Side-chain changes in a minibinder against an antibiotic biosynthesis monooxygenase

The target was an antibiotic biosynthesis monooxygenase from Flavobacteriaceae.

Target sequence: MIRIIYNWKVAPEKKDRFVQTWKSTTNRIHEEVTGARGSFMLQNEGNPEQIKTIARWDTLSDWEKFWQDSKTSQMQSMHELGERISVEIFREIDDFTK

Starting binder sequence: MVKVKVEILEIEGDVVKVRLTVDGKEYKAIYGINKEGKLYLEAIDLAFLRAHPKINNYDNYSKLIKKLLKEVLKAKREGKTSGVKFEVLLN

In silico complex, binder last:
């Protein structure tokens, strides 16, 4: 499993719309893109404008195809509500959450 | 500290194409401008993400995007669409 961490700057007044758009975008990607397994969202308690979305993918190759597709515009509505700052690639070792 | 050389290759409407040079290696990135005039990362070479994970974080990219936006706005006021170069020092 692969985790993709997107770092965002989101103005407080846009947070509610950003969250709703992120939910619909994540559902669409999960339905339409091979290997996409959803996402969850975090906000930095010390810097509320900093949002992380953490997507789960079956393989790095699945995500790379999605990333290199010129139609990554599936995330375009999120770009109107938040500034994507960076993208990080992690291999999931384990999920020991309860 | 890591020096990142940035060259604006093209400004076309709301699309900004740049070259990033780190340790003598060149990478391409594409930024978009949203309806509020903010820059966002549209695309960046996978090779950059793999080679430079240390500088690939929120604080470093926030510094880069802030400087890039200033240079893009200046270039637009001056009627320039390419050839703008600057450097950013990242942690």

Every effect reported here rests on a prediction model's score for the interface, so structures and outcomes alike were computed, not measured.

The mutant Y40E/L49F/S62D was far inferior to the starting design by the score. Originally, binder Y40 hydrogen-bonded to target Q76 and lay against H79 and E83, binder L49 rested on target I89, and binder S62 grazed target I85. The mutant could not be placed reliably. New carboxylates beside acidic E83 and nonpolar I85 may have been unfavorable, but no single change could be blamed.

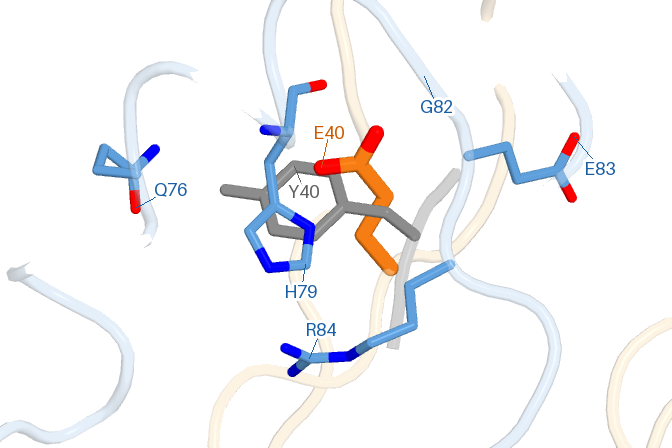
Y40E near target Q76, H79 and E83, with the old side chain in gray, the new one in orange and target residues in blue. Here and below, any dashes link polar atoms that lie close in one sampled model; only those that persist from model to model count as bonds in the text.

N34D, also made from the starting design, was predicted to diminish binding sharply. Binder N34, on strand 3, had hydrogen-bonded to the backbone of target H79 and touched E80. No trustworthy complex emerged with aspartate, which is similar in size but probably failed to replace the amide as a hydrogen-bond donor, while adding negative charge near E80.

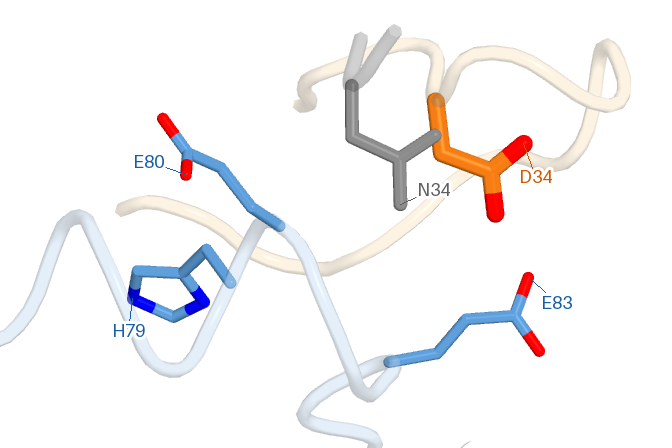
N34D beside target H79, E80 and E83.

With Y58K, predicted affinity fell steeply. The tyrosine, on binder helix 2, had lain across target N7, Q50 and I85, whereas the mutant's position on the target was uncertain. A flexible, charged lysine was presumably a poor substitute for a broad ring there.

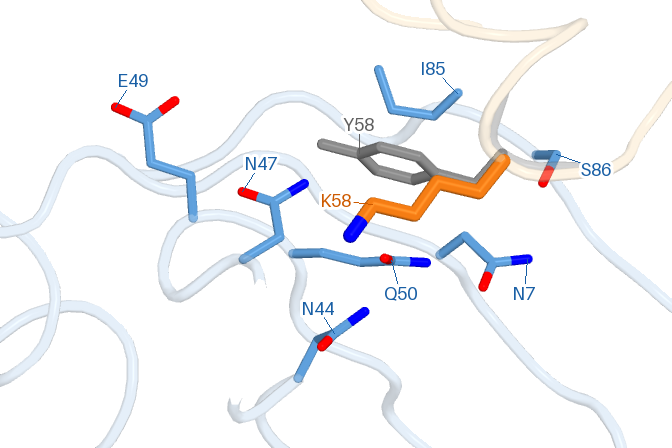
Y58K, overlaid on the earlier pose, near target N7, Q50 and I85.

E36G/L41D/Y58E scored far below the starting design. Binder E36 had formed a salt bridge with target K14, and the backbone of binder L41 had paired with that of target R84. The changes removed the salt-bridging group and the ring at 58 and put a charge on the pairing strand. Without a dependable model of the complex, their effects could not be separated.

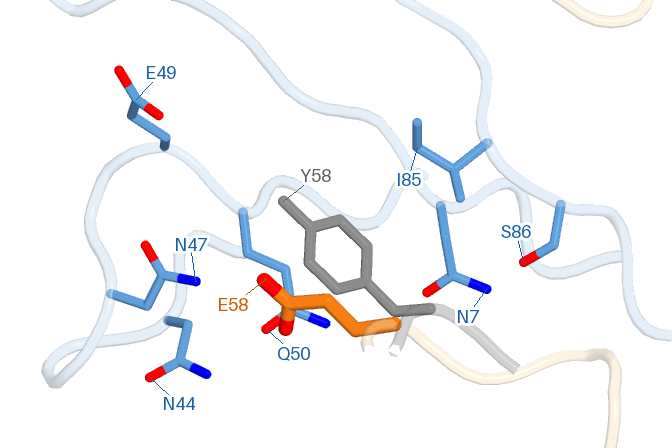
Y58E, overlaid on the earlier pose, near target N7, E49, Q50 and I85.

A43Y was predicted to boost binding, and this mutant became the best design so far. Alanine, on binder strand 4, had only brushed target W67, while tyrosine reached both W67 and Q68. The larger ring likely covered tryptophan surface that a methyl group left exposed. Y43 was carried forward.

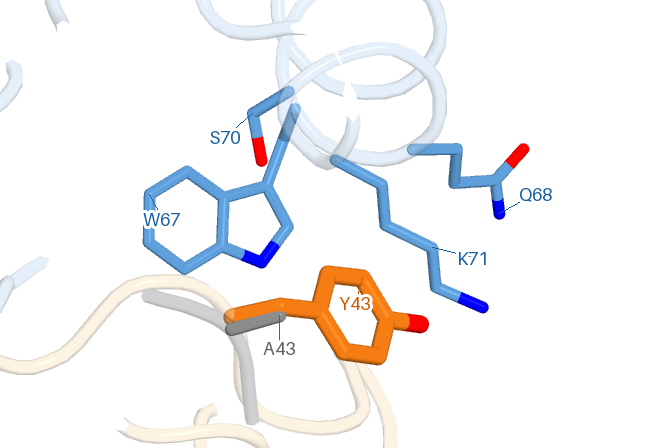
A43Y beside target W67 and Q68.

Adding L41A/L46Y/N57S to the A43Y design made predicted affinity fall a long way. Binder L41 had touched target S86, binder L46 had nestled against target W63, E64 and W67, and binder N57 had made only glancing contact with S86. The mutant had no reliable placement. Shrinking one leucine and enlarging another may both have disturbed the fit.

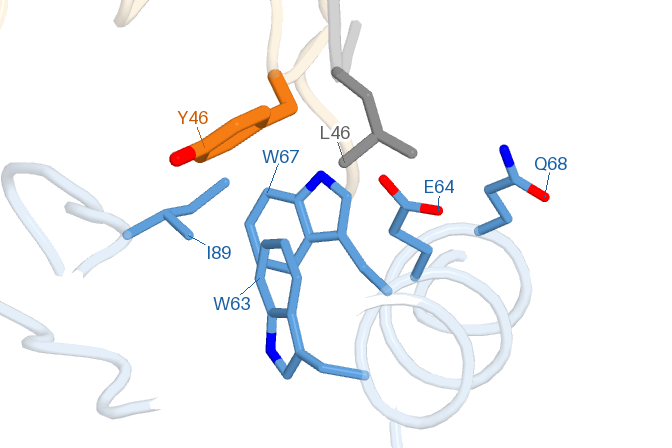
L46Y, overlaid on the earlier pose, near target W63, E64 and W67.

K38A/Y40E/L46Y was inferior to the A43Y design by the score. Binder A38 still touched target E83, and binder E40 gained a hydrogen bond to target H79. Binder Y46 kept target W63 and E64 but traded W67 for L60 and I89. Elsewhere, binder N34 and K35 lost their hydrogen bonds to target H79 and E80, suggesting that gains at one end of the interface came at the other end's expense.

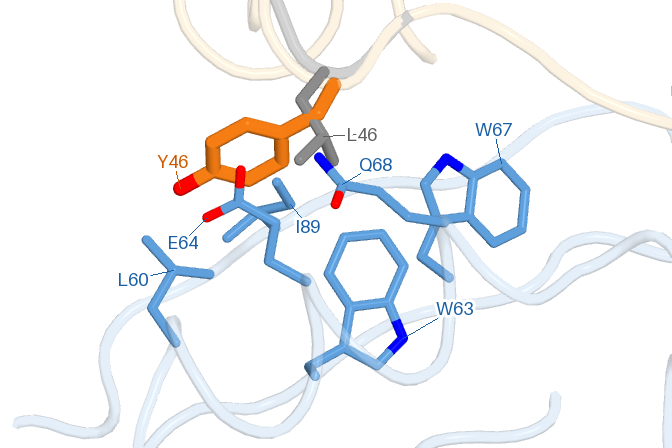
L46Y among target L60, W63, E64, W67 and I89.

K38Y was predicted to diminish binding. Both side chains, on binder strand 4, lay against target E83, and the only other difference was added contact between binder E36 and target K14. The contacts did not explain the loss, although removing a positive charge near E83 may have mattered, as it may have with K38A.

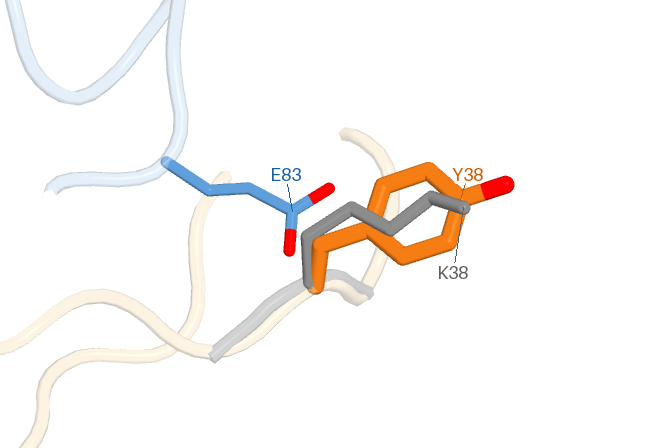
K38Y next to target E83.

By the score, Y40H was far inferior to the best design so far. In the A43Y design, binder Y40 rested on target H79 and E83. Histidine kept H79 and hydrogen-bonded to it, but no longer reached E83. Binder R50 also lost its salt bridge to target E64, and binder N56 its hydrogen bond to the backbone of target V87. The new bond apparently could not make up for a smaller ring and an altered fit.

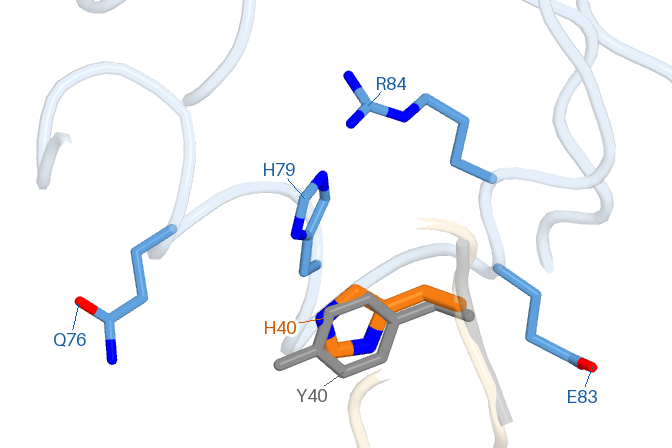
Y40H near target Q76, H79 and E83.

Predicted affinity fell with L46K. Leucine, on binder helix 1, had contacted target W63, E64 and W67. Lysine formed a salt bridge with E64 but left both tryptophans, and binder Y40 slipped off target E83. An exposed ion pair competes with water and may have been worth less than a nonpolar side chain near this aromatic patch.

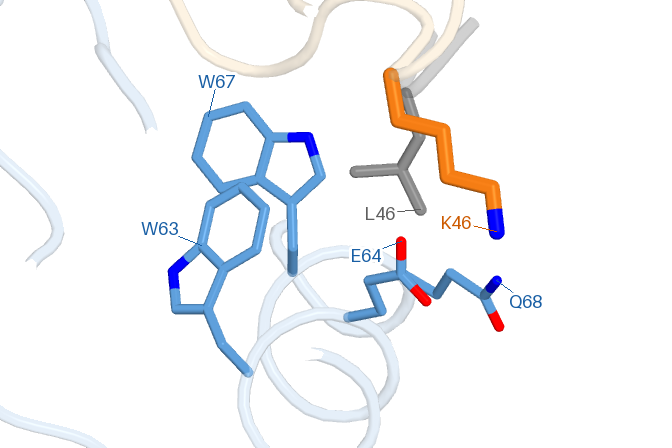
L46K beside target W63, E64 and W67.

Y58F was predicted to diminish binding greatly relative to the A43Y design. Binder Y58 had contacted target N7, Q50 and I85, and removing only its hydroxyl left the complex poorly defined. The hydroxyl had made no identified hydrogen bond to the target, so the contacts did not account for so large an effect.

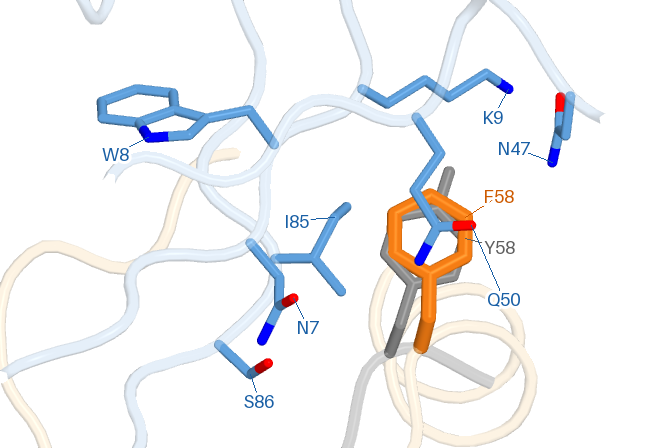
Y58F near target N7, K9, Q50 and I85.

L49I was superior by the score, making A43Y/L49I the best design so far. Leucine, on binder helix 1, had touched only target I89, whereas isoleucine lay along V87, E88 and I89, and binder L41 picked up target I85. Branching closer to the backbone seemed to suit this target strand. The gain came even though binder L46 left target W63 and W67 and binder R50 lost its salt bridge, so those contacts were dispensable in this setting.

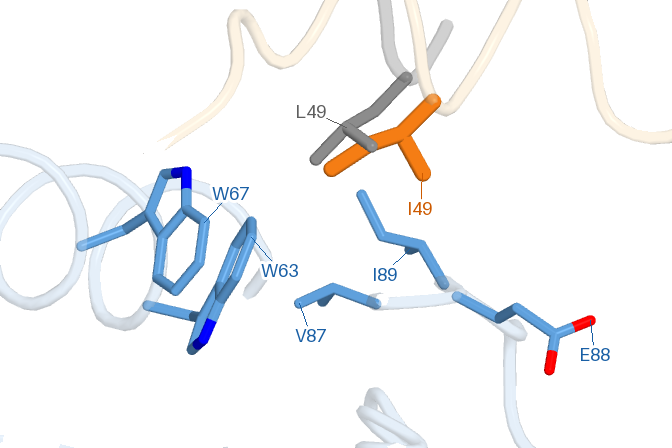
L49I alongside target V87, E88 and I89.

On that background, L39R/L41Y/S62L sent predicted affinity sharply down. Binder L39 and S62 had only skimmed target E83 and I85, respectively, while binder L41 had paired with target R84 and leaned on I85 and S86. No credible arrangement was found for the mutant. A bulky tyrosine might have upset the strand pairing, but it was not tested alone.

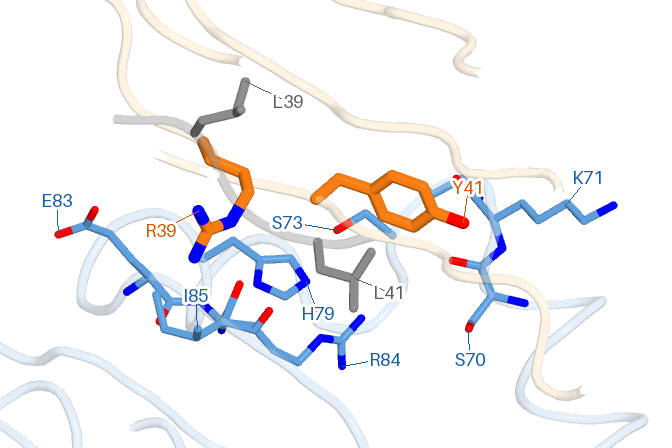
L41Y and L39R, overlaid on the earlier pose, near target H79, E83, R84 and I85.

E36R/L39Y/Y61Q was predicted to boost binding greatly, and all three changes joined the best design so far. In a binder loop, R36 gave up the salt bridge that glutamate had made with target K14, forming one with E83 and a hydrogen bond to the backbone of E80. Binder N34 also gained a hydrogen bond to E83. These links plausibly outweighed placing arginine near the positive K14. Binder Y39 remained marginal, and binder Q61 touched target I85 and S86 as tyrosine had. The contacts pointed to R36, but no mutant isolated it.

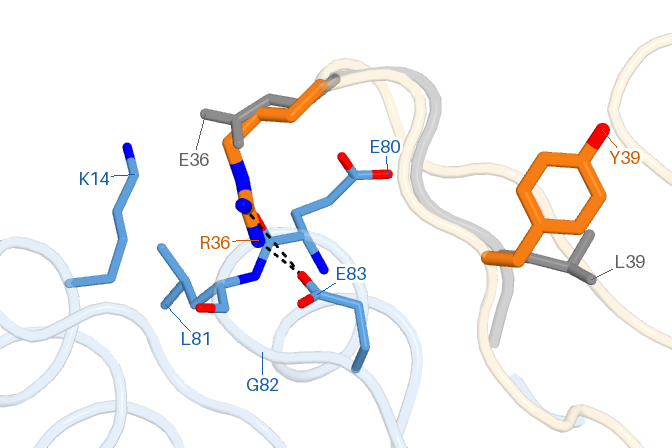
E36R and L39Y near target K14, E80 and E83.

R36E/Y58F/Q61M left predicted affinity about level and was not kept. Binder E36 returned to target K14, and binder N34 lost its bond to target E83. Binder F58 held target K9, Q50 and I85 but not N7, binder M61 stayed on I85 and S86, and the backbone of binder E42 gained a hydrogen bond to target S70. Thus neither R36 nor the hydroxyl at 58 was indispensable here, despite the earlier Y58F result. Methionine or the changed background may have compensated.

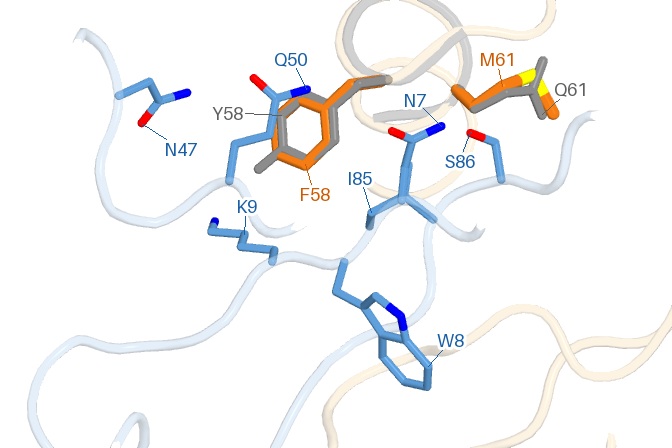
Y58F and Q61M near target K9, Q50, I85 and S86.

R50V scored about the same as the best design so far, which stayed unchanged. By then binder R50 only brushed target L60, and valine made no lasting contact, so there was probably little to lose. New contacts from binder Y43 to target Q68 and binder L46 to target L60 brought no clear benefit.

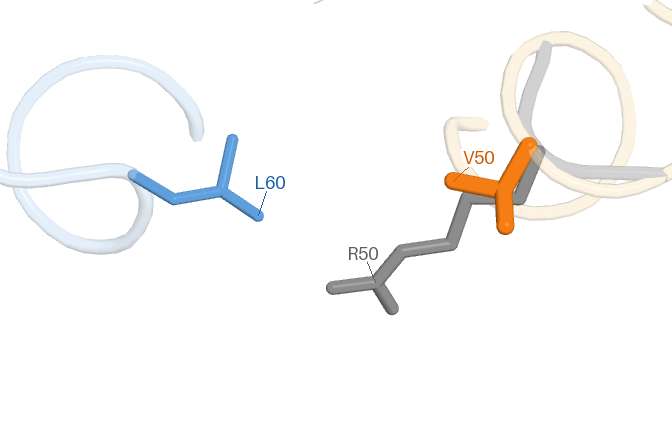
R50V near target L60.

The best design overall carried E36R/L39Y/A43Y/L49I/Y61Q. It was far superior to the start by the score, and its interface was predicted with confidence.

Final binder sequence: MVKVKVEILEIEGDVVKVRLTVDGKEYKAIYGINKRGKYYLEYIDLAFIRAHPKINNYDNQSKLIKKLLKEVLKAKREGKTSGVKFEVLLN

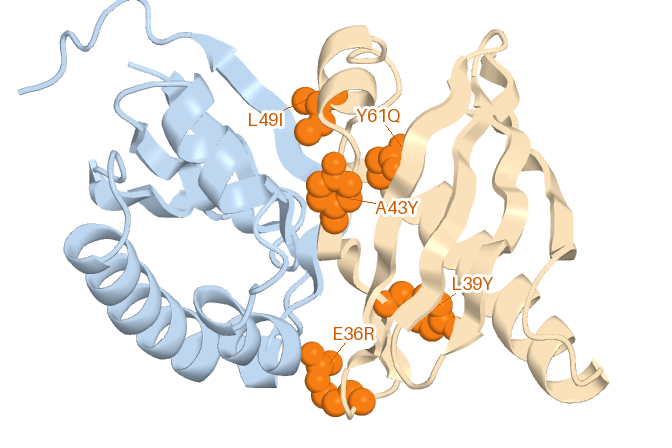
The final complex, with the target in pale blue, the binder in pale orange and the side chains that differ from the start as orange spheres.

Overall, the predictions favored a binder whose strand 4 backbone bonded to target R84 through positions 41 and 42, and to target W67 through 44. The clearest side-chain gains came from tyrosine at 43, against target W67, and isoleucine at 49, along target V87 to I89. Around target H79, E80 and E83, they favored a neutral amide at binder 34, lysine at 38 and tyrosine at 40, with R36, Y39 and Q61 supported only as a set. Target I85 was covered by binder L41, Q61, I65 and an aromatic ring at 58, where tyrosine was the safest choice. Leucine was preferred at binder 46, while 50 tolerated valine. The predictions argued against aspartate at binder 34, tyrosine at 38, histidine at 40 and lysine at 46 or 58. Less directly, they also argued against glutamate at 40, tyrosine at 46 and replacing L41, all tried only alongside other changes.